Edits to a minibinder against TsaE

The target is the bacterial tRNA threonylcarbamoyladenosine biosynthesis protein TsaE.

Target sequence: MQPDGVTPDLVFDRVSTAALEGVTKTMLNQIGAYRVCVLQGEMGSGKTTLVKAFGKALGVVDTMASPTFSLVNEYATKSGDRIYHFDLYRLKSANEVFDIGAEEYLYSGKYCFVEWPEKILTLLPEEYAEIRITVEDEHHRTIEFLLHGRKEEKRV

Starting binder: QFSAEEKLEKYEKGRDVLLKSLKKLIKKAPNYKSLARLSSFYELLSSIKVEDDEESIKKNYNFIIRLVKIQFKNAKDPELKKVLTEVLDILKN

Modelled complex:
């Protein structure tokens, strides 16, 4: 995780697990037409927990877990739609990314939640959301939300 | 339409032009966002492993085409667009 001087669109201070439902709903209200969301945070910061909160808010019907072996998991929603969860912590090479057809998910128009996005940053659509999780203490996080690729970003 | 040998030659030529151009673009990147995306492009391209067999060659020829098409779709920099157009021409002709 590294600060790049960009001002977040939303900041949530001292977020506990109990607050995640409200925080995710607020982010989804702000997200507009964006569908790809990258998650930045150190190991154990709560990225997967946050993805599960998004899944719940979006109506995912299945039990969600971080993908361990497949790099990506697919989940059905109540409406019959799909969402995708990438965990690229163990990604070794570009060949793995292309073998799973990662660009098909990323450009599908469906929600994609991407943990550990660094190696595939160049594959992301121009318009994507970034969520940064900083550990404050054992029970609290700072969550920052920002949208990339808006035409107005030139003026920030 | 192309033999494995032709695909390998096209892949290597396209990759080399692209890597060289990316080094120059990275050096003059105007901001952190551009630097990060260009560096990711360079690293991803560099990490493609091509073995000396027809299936590996076919796959990686297709991978570089897919990668370049994604980059062209997202590119705003006219210089990068020009390089991507040249690379696609190398790969397809």
């Amino acid at each position: 995780m590294q600060p790049d001087g960009v001002t977040p669109d939303l900041v949530f201070d001292r977020v506990s697990t109990a607050a995640l439902e409200g925080v995710t709903k607020t982010m989804l209200n702000q997200i507009g037409a964006y569908r790809v969301c990258v998650l930045q945070g150190e190991m154990g910061s709560g990225k997967t927990t946050l993805v599960k909160a998004f899944g719940k808010a979006l109506g995912v019907v299945d039990t969600m877990a971080s993908p361990t072996f497949s790099l990506v998991n697919e989940y059905a929603t109540k409406s019959g739609d799909r969402i995708y969860h990438f965990d690229l912590y163990r990604l070794k090479s570009a060949n793995e990314v292309f073998d799973i057809g990662a660009e098909e998910y990323l450009y599908s128009g469906k929600y994609c939640f991407v943990e550990w996005p660094e190696k595939i940053l160049t594959l992301l659509p121009e318009e994507y959301a970034e969520i940064r999780i900083t550990v404050e203490d054992e029970h609290h996080r700072t969550i920052e939300f920002l949208l990339h690729g808006r035409k107005e970003e030139k003026r920030v | 339409q192309f033999s494995a040998e032709e695909k390998l030659e096209k892949y290597e030529k396209g990759r080399d032009v692209l890597l060289k151009s990316l080094k120059k673009l990275i050096k003059k990147a105007p901001n952190y966002k551009s630097l990060a995306r260009l560096s990711s492009f360079y690293e991803l391209l560099s990490s493609i492993k091509v073995e000396d067999d027809e299936e590996s060659i076919k796959k990686n020829y297709n991978f570089i085409i897919r990668l370049v098409k994604i980059q062209f779709k997202n590119a705003k920099d006219p210089e990068l667009k020009k390089v991507l157009t040249e690379v696609l021409d190398i790969l397809k002709n």

All structures and outcomes here are computed predictions, and none has been confirmed by experiment.

The first design puts histidine in place of the binder's Arg37 and is a far poorer predicted binder than the start. Arg37, on the second helix, hydrogen bonds to the backbone of the target's Leu121, Thr122 and Leu124, whereas histidine only rests against Thr122. The shorter side chain probably cannot reach backbone oxygens the way arginine does.

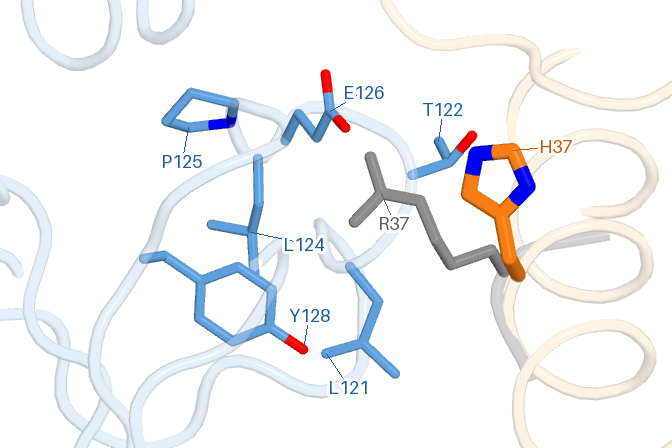
Histidine in place of Arg37 near the target's Leu121, Thr122 and Leu124, with the old side chain gray, the new one orange and target residues blue. In every panel, a dashed line is a polar contact in that particular model; a bond that most other predictions lack is treated as absent in the text.

With glutamine in place of Asn60, on the binder's third helix, predicted affinity decreases. Asparagine hydrogen bonds to the target's Asn95, but glutamine only grazes it, and the binder's Phe63 loses touch with Asn95 too. The amide is the same, so the extra length seems to misplace it.

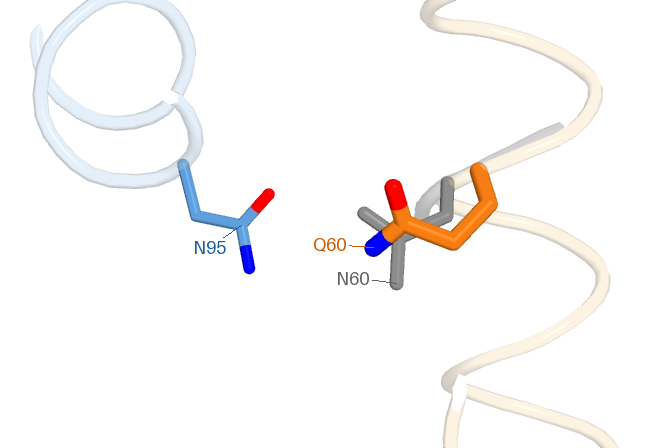
Glutamine in place of Asn60, beside the target's Asn95.

Tyrosine in place of Phe63, also on the third helix, outperforms the start in silico. The ring still lies against the target's Asn95 and Phe98, and the added hydroxyl hydrogen bonds to Asp99. This appears to outweigh losing the salt bridge from the binder's Lys59 to Asp99 and the bond from Asn60 to Asn95. This design becomes the current lead.

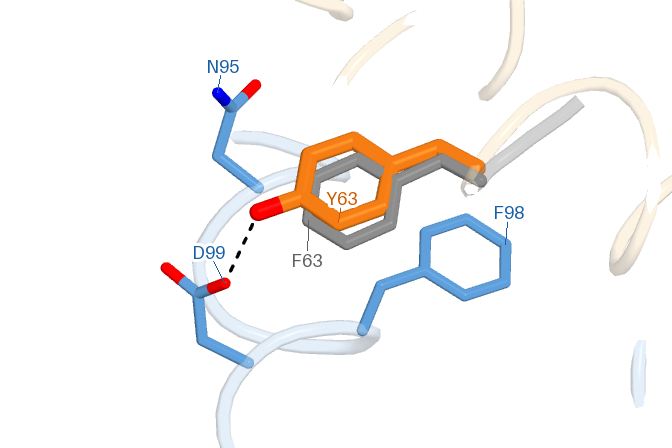
Tyrosine in place of Phe63, with the target's Asn95, Phe98 and Asp99.

A design with serine in place of Phe41, valine in place of Leu67 and methionine in place of Asn74 scores far below the current lead. It has no reliably predicted binding arrangement. In the lead, Phe41 touches the target's Thr122, Leu67 touches Phe98, and Asn74 hydrogen bonds to Tyr107 and the nearby backbone. The edits shrink hydrophobic side chains and remove an amide together, so no single one can be blamed.

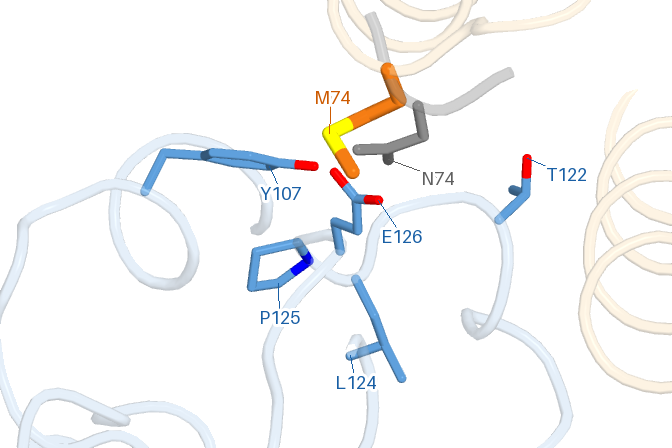
Methionine in place of Asn74, near the target's Tyr107, Leu124, Pro125 and Glu126.

Arginine in place of Lys33, glutamate in place of Ser47 and valine in place of Ile70 together give a better predicted binder. On the second helix, Arg33 retains lysine's hydrogen bond to the target's His148 and adds a bond to the Glu126 backbone and a salt bridge to Glu153. Glu47 trades serine's bond to the Ala94 backbone for a salt bridge to the target's Lys119. Val70, on the third helix, keeps isoleucine's contacts with Glu103, Tyr107 and Leu123. Better charge pairing may contribute, though the edits are not separated here. All three join Tyr63 in the current lead.

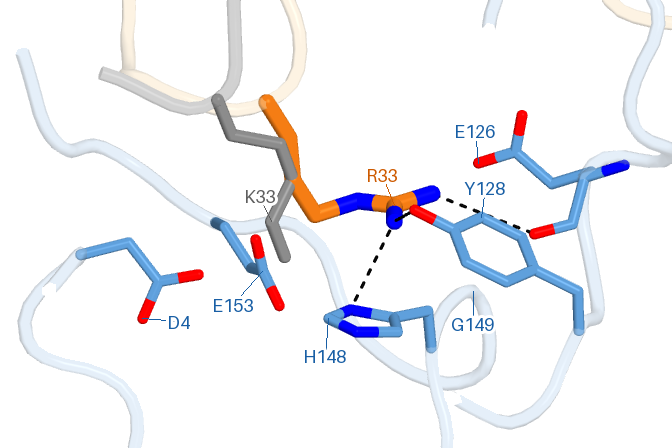
Arginine in place of Lys33, with the target's Glu126, His148 and Glu153.

Glutamate in place of Tyr32, glutamine in place of Phe41 and glutamate in place of Lys49 are together expected to reduce affinity sharply. The complex cannot be modelled with confidence. Previously, Tyr32 lay against the target's Asp4, Phe41 against Thr122, and the backbone of Lys49 bonded to Asn95. An acid near Asp4 and the loss of aromatic rings are both plausible, untested causes.

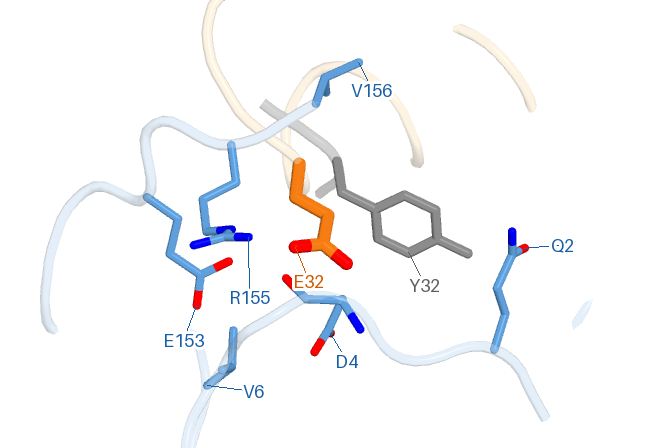
Glutamate in place of Tyr32, overlaid on the earlier design's pose near the target's Gln2, Asp4 and Glu153.

The next design, with glycine in place of Arg33, isoleucine in place of Leu35 and aspartate in place of Ala36, underperforms the current lead in silico. Glycine gives up arginine's bonds to the target's Glu126, His148 and Glu153. Position 35 shifts from the target's Val156 to Leu121 and Tyr128, and Asp36 finds no lasting partner where alanine brushed Leu121. Glycine and aspartate also tend to weaken helices, which may matter as much as the altered contacts.

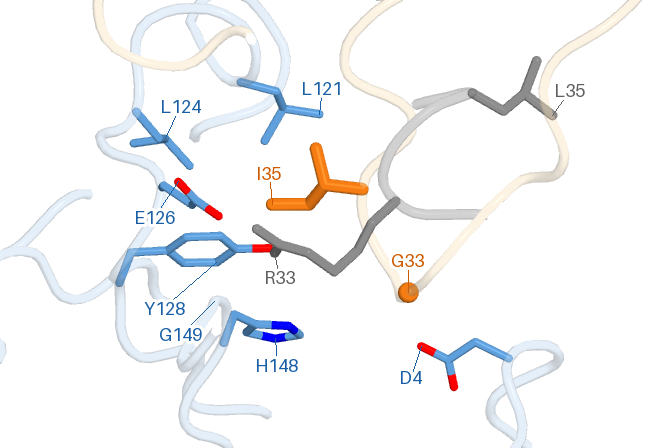
Glycine in place of Arg33 and isoleucine in place of Leu35, with the target's Leu121, Glu126, Tyr128 and His148.

Predicted affinity decreases steeply with tyrosine in place of Phe41, on the second helix. Either ring sits against the target's Thr122, but the hydroxyl gains no hydrogen bond, and the binder's Arg37 loses its bonds to that threonine. The site may have no room for an extra polar group.

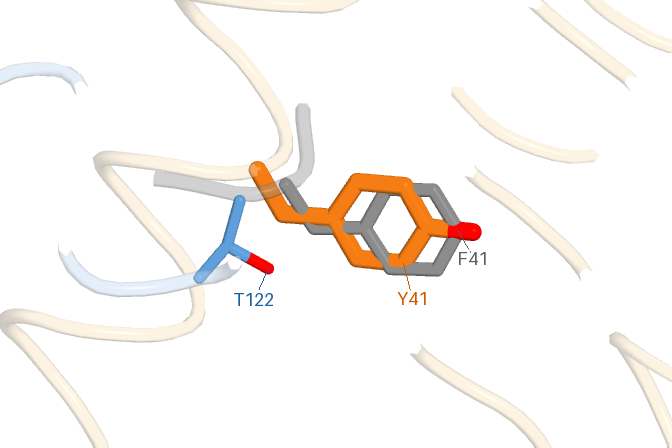
Tyrosine in place of Phe41, beside the target's Thr122.

Methionine in place of Leu44, further along that helix, scores below the current lead. Leucine nestles against the target's Ala94, Phe98 and Leu123. Methionine leaves Ala94 and reaches Ile120 and Thr122, while the binder's Ile48 and Lys49 lose their holds on Phe98 and Asn95. A longer side chain apparently unsettles its neighbours.

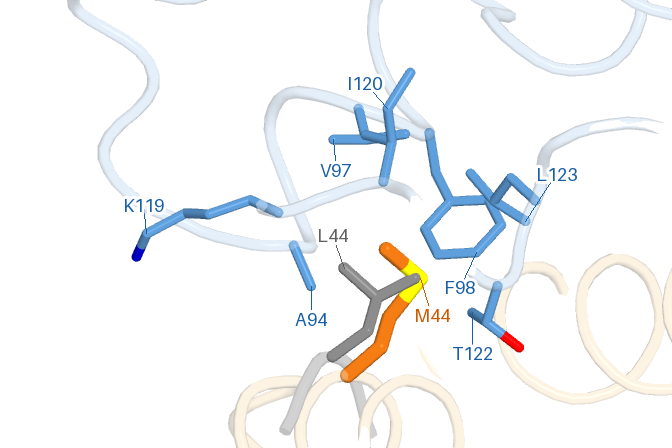
Methionine in place of Leu44, with the target's Ala94, Phe98, Ile120 and Leu123.

Tryptophan in place of Leu44, serine in place of Glu47 and glutamine in place of Lys76 make a much poorer predicted binder. Tryptophan touches more of the target than leucine and hydrogen bonds to Asn95, yet the binder's Ile48 and Lys49 again lose their contacts. The salt bridges from Glu47 to the target's Lys119 and from Lys76 to Glu126 also vanish. Crowding, lost charge pairs or both could be responsible.

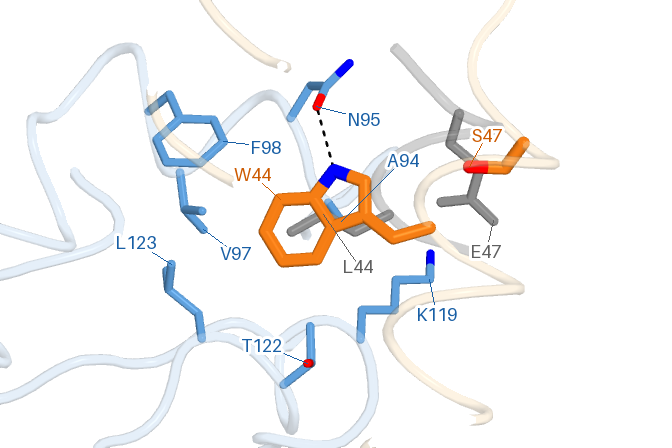
Tryptophan in place of Leu44 and serine in place of Glu47, with the target's Asn95, Phe98, Lys119 and Leu123.

Glycine in place of Leu19, on the first helix, is expected to reduce affinity greatly. Leu19 has no persistent contact with the target, yet without it the binder's placement becomes uncertain. Interface contacts do not explain this; the leucine may support the binder's own fold.

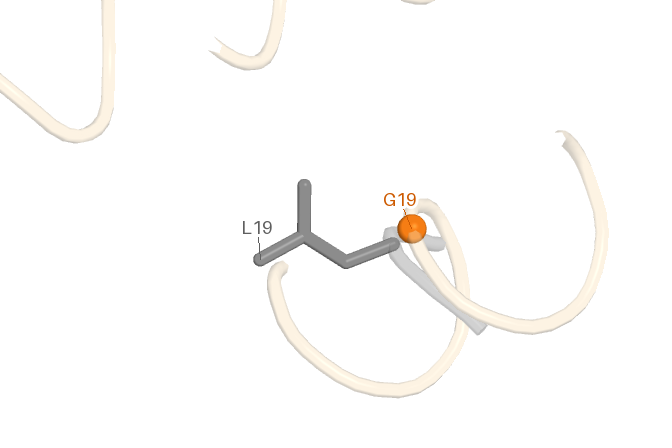
Glycine in place of Leu19, overlaid on the earlier design's pose, with no target residue near enough to draw.

With asparagine in place of Leu67, on the third helix, the design underperforms badly in silico. Both side chains touch the target's Phe98, but asparagine makes no hydrogen bond to the target. A polar amide is probably a poor substitute for leucine against this hydrophobic ring.

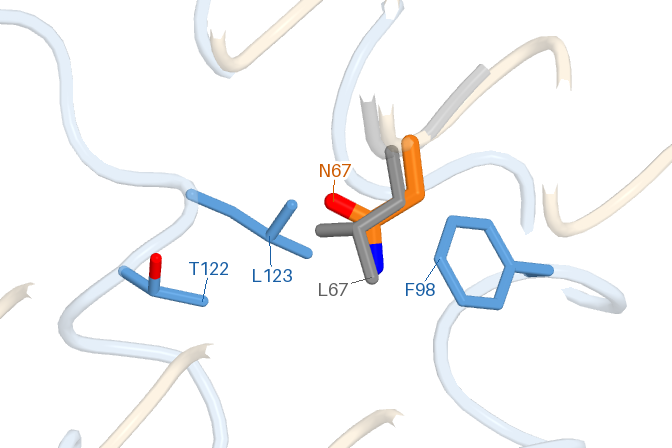
Asparagine in place of Leu67, near the target's Phe98, Thr122 and Leu123.

Combining alanine in place of Glu47, leucine in place of Lys49 and serine in place of Asn74 lowers predicted affinity by a wide margin. No dependable pose emerges. The edits remove the acid paired with the target's Lys119, change the loop residue whose backbone bonds to Asn95, and shorten the side chain that bonds to Tyr107 and the Leu124 and Glu126 backbone. Their individual effects are unresolved.

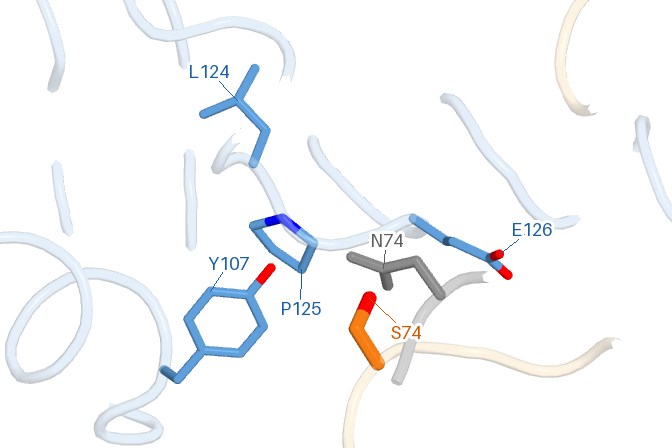
Serine in place of Asn74, with the target's Tyr107, Leu124, Pro125 and Glu126.

Lysine in place of Tyr63 scores far below the current lead. It still touches the target's Asn95 and Phe98, adds a hydrogen bond to Asn95 and forms a salt bridge to Asp99. Elsewhere, the binder's Leu44 leaves Phe98 and Arg37 lets go of Thr122. The new polar contacts seem not to compensate for the missing ring.

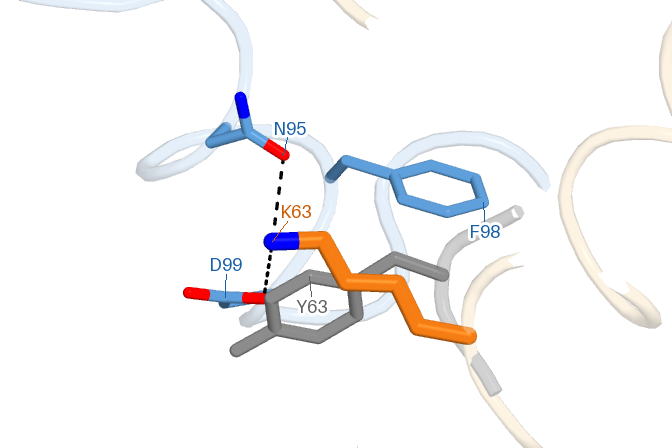
Lysine in place of Tyr63, with the target's Asn95, Phe98 and Asp99.

Aspartate in place of Ser40, threonine in place of Ile48 and asparagine in place of Gln71 yield a poorer predicted binder. Asp40 keeps serine's bond to the target's Thr122 backbone and adds one to Leu121. Thr48, however, only skims the target's Phe98, which isoleucine pressed against, and Asn71 bonds to Thr122 without reaching its backbone as glutamine did. Any of these changes could contribute.

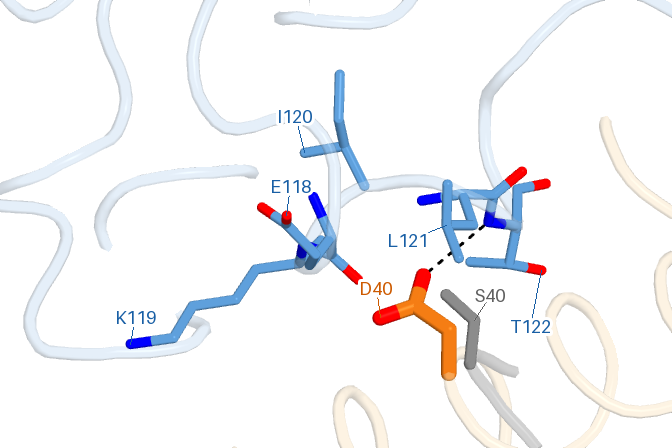
Aspartate in place of Ser40, near the target's Lys119, Leu121 and Thr122.

Arginine in place of Tyr63 is a far poorer predicted binder. Like lysine, it touches the target's Phe98, hydrogen bonds to Asn95 and pairs with Asp99. The matching results suggest that a rigid aromatic ring matters more here than a complementary charge.

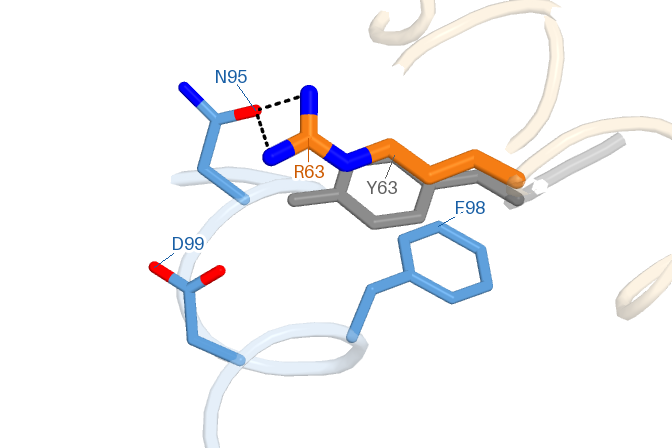
Arginine in place of Tyr63, with the target's Asn95, Phe98 and Asp99.

Glutamine in place of Arg33 leaves predicted affinity about unchanged, and the lead keeps arginine. The hydrogen bond to the target's His148 survives, while the Glu153 salt bridge and the Glu126 backbone bond go. Those extra contacts therefore seem dispensable, and Arg33 may not be what drove the earlier gain.

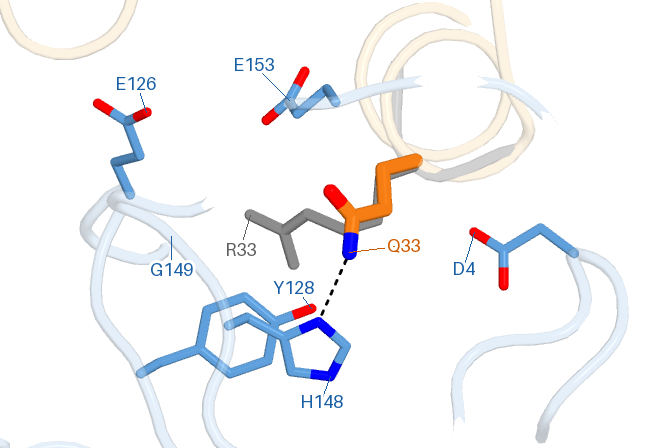
Glutamine in place of Arg33, with the target's Glu126, His148 and Glu153.

Valine in place of Phe41 is expected to reduce affinity severely. It still touches the target's Thr122, but the binder's Ser40 loses contact with that residue, as does the Arg37 backbone. Together with the tyrosine result, this suggests that phenylalanine's exact size and nonpolar character help seat the helix.

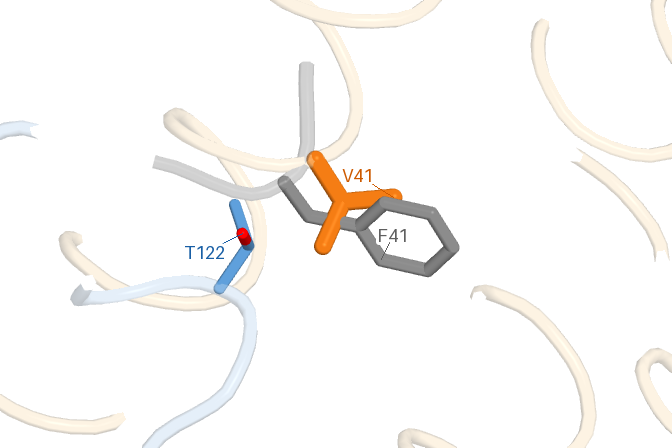
Valine in place of Phe41, beside the target's Thr122.

The best design overall carries Arg33, Glu47, Tyr63 and Val70. It is a far better predicted binder than the start, and its interface is modelled with confidence.

Final binder: QFSAEEKLEKYEKGRDVLLKSLKKLIKKAPNYRSLARLSSFYELLSEIKVEDDEESIKKNYNYIIRLVKVQFKNAKDPELKKVLTEVLDILKN

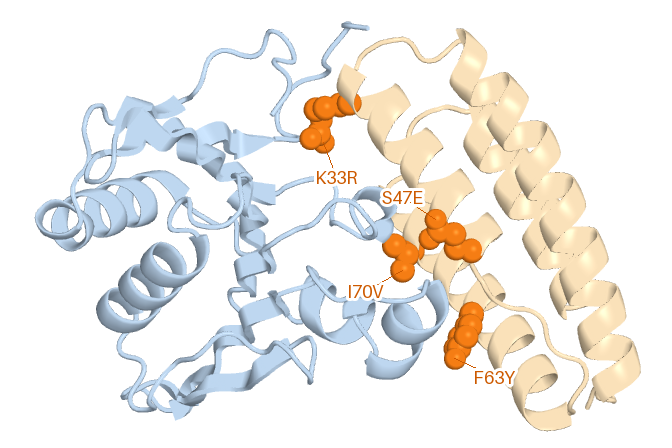
The whole final complex, with the target pale blue, the binder pale orange and the side chains that differ from the start as orange spheres.

The predictions favor a binder whose second and third helices cover the target's Phe98 and its stretch from Leu121 to Glu126. The best-supported choices are arginine at binder position 37 to reach the target's backbone, phenylalanine at 41 against Thr122, leucines at 44 and 67 against Phe98, and tyrosine at 63 to combine a ring with a hydrogen bond to Asp99. Ile48 on the target's Phe98, Gln71 on Thr122, Asn74 on Tyr107, and the salt bridges from Glu47 and Lys76 look useful, but were changed only alongside other edits. Position 33 accepts arginine or glutamine, both bonding to the target's His148.

The predictions disfavor shortening Arg37, resizing Phe41, lengthening Leu44, making position 67 polar, trading the ring at 63 for a positive charge, or stripping the side chain from Leu19, even though it lies away from the interface.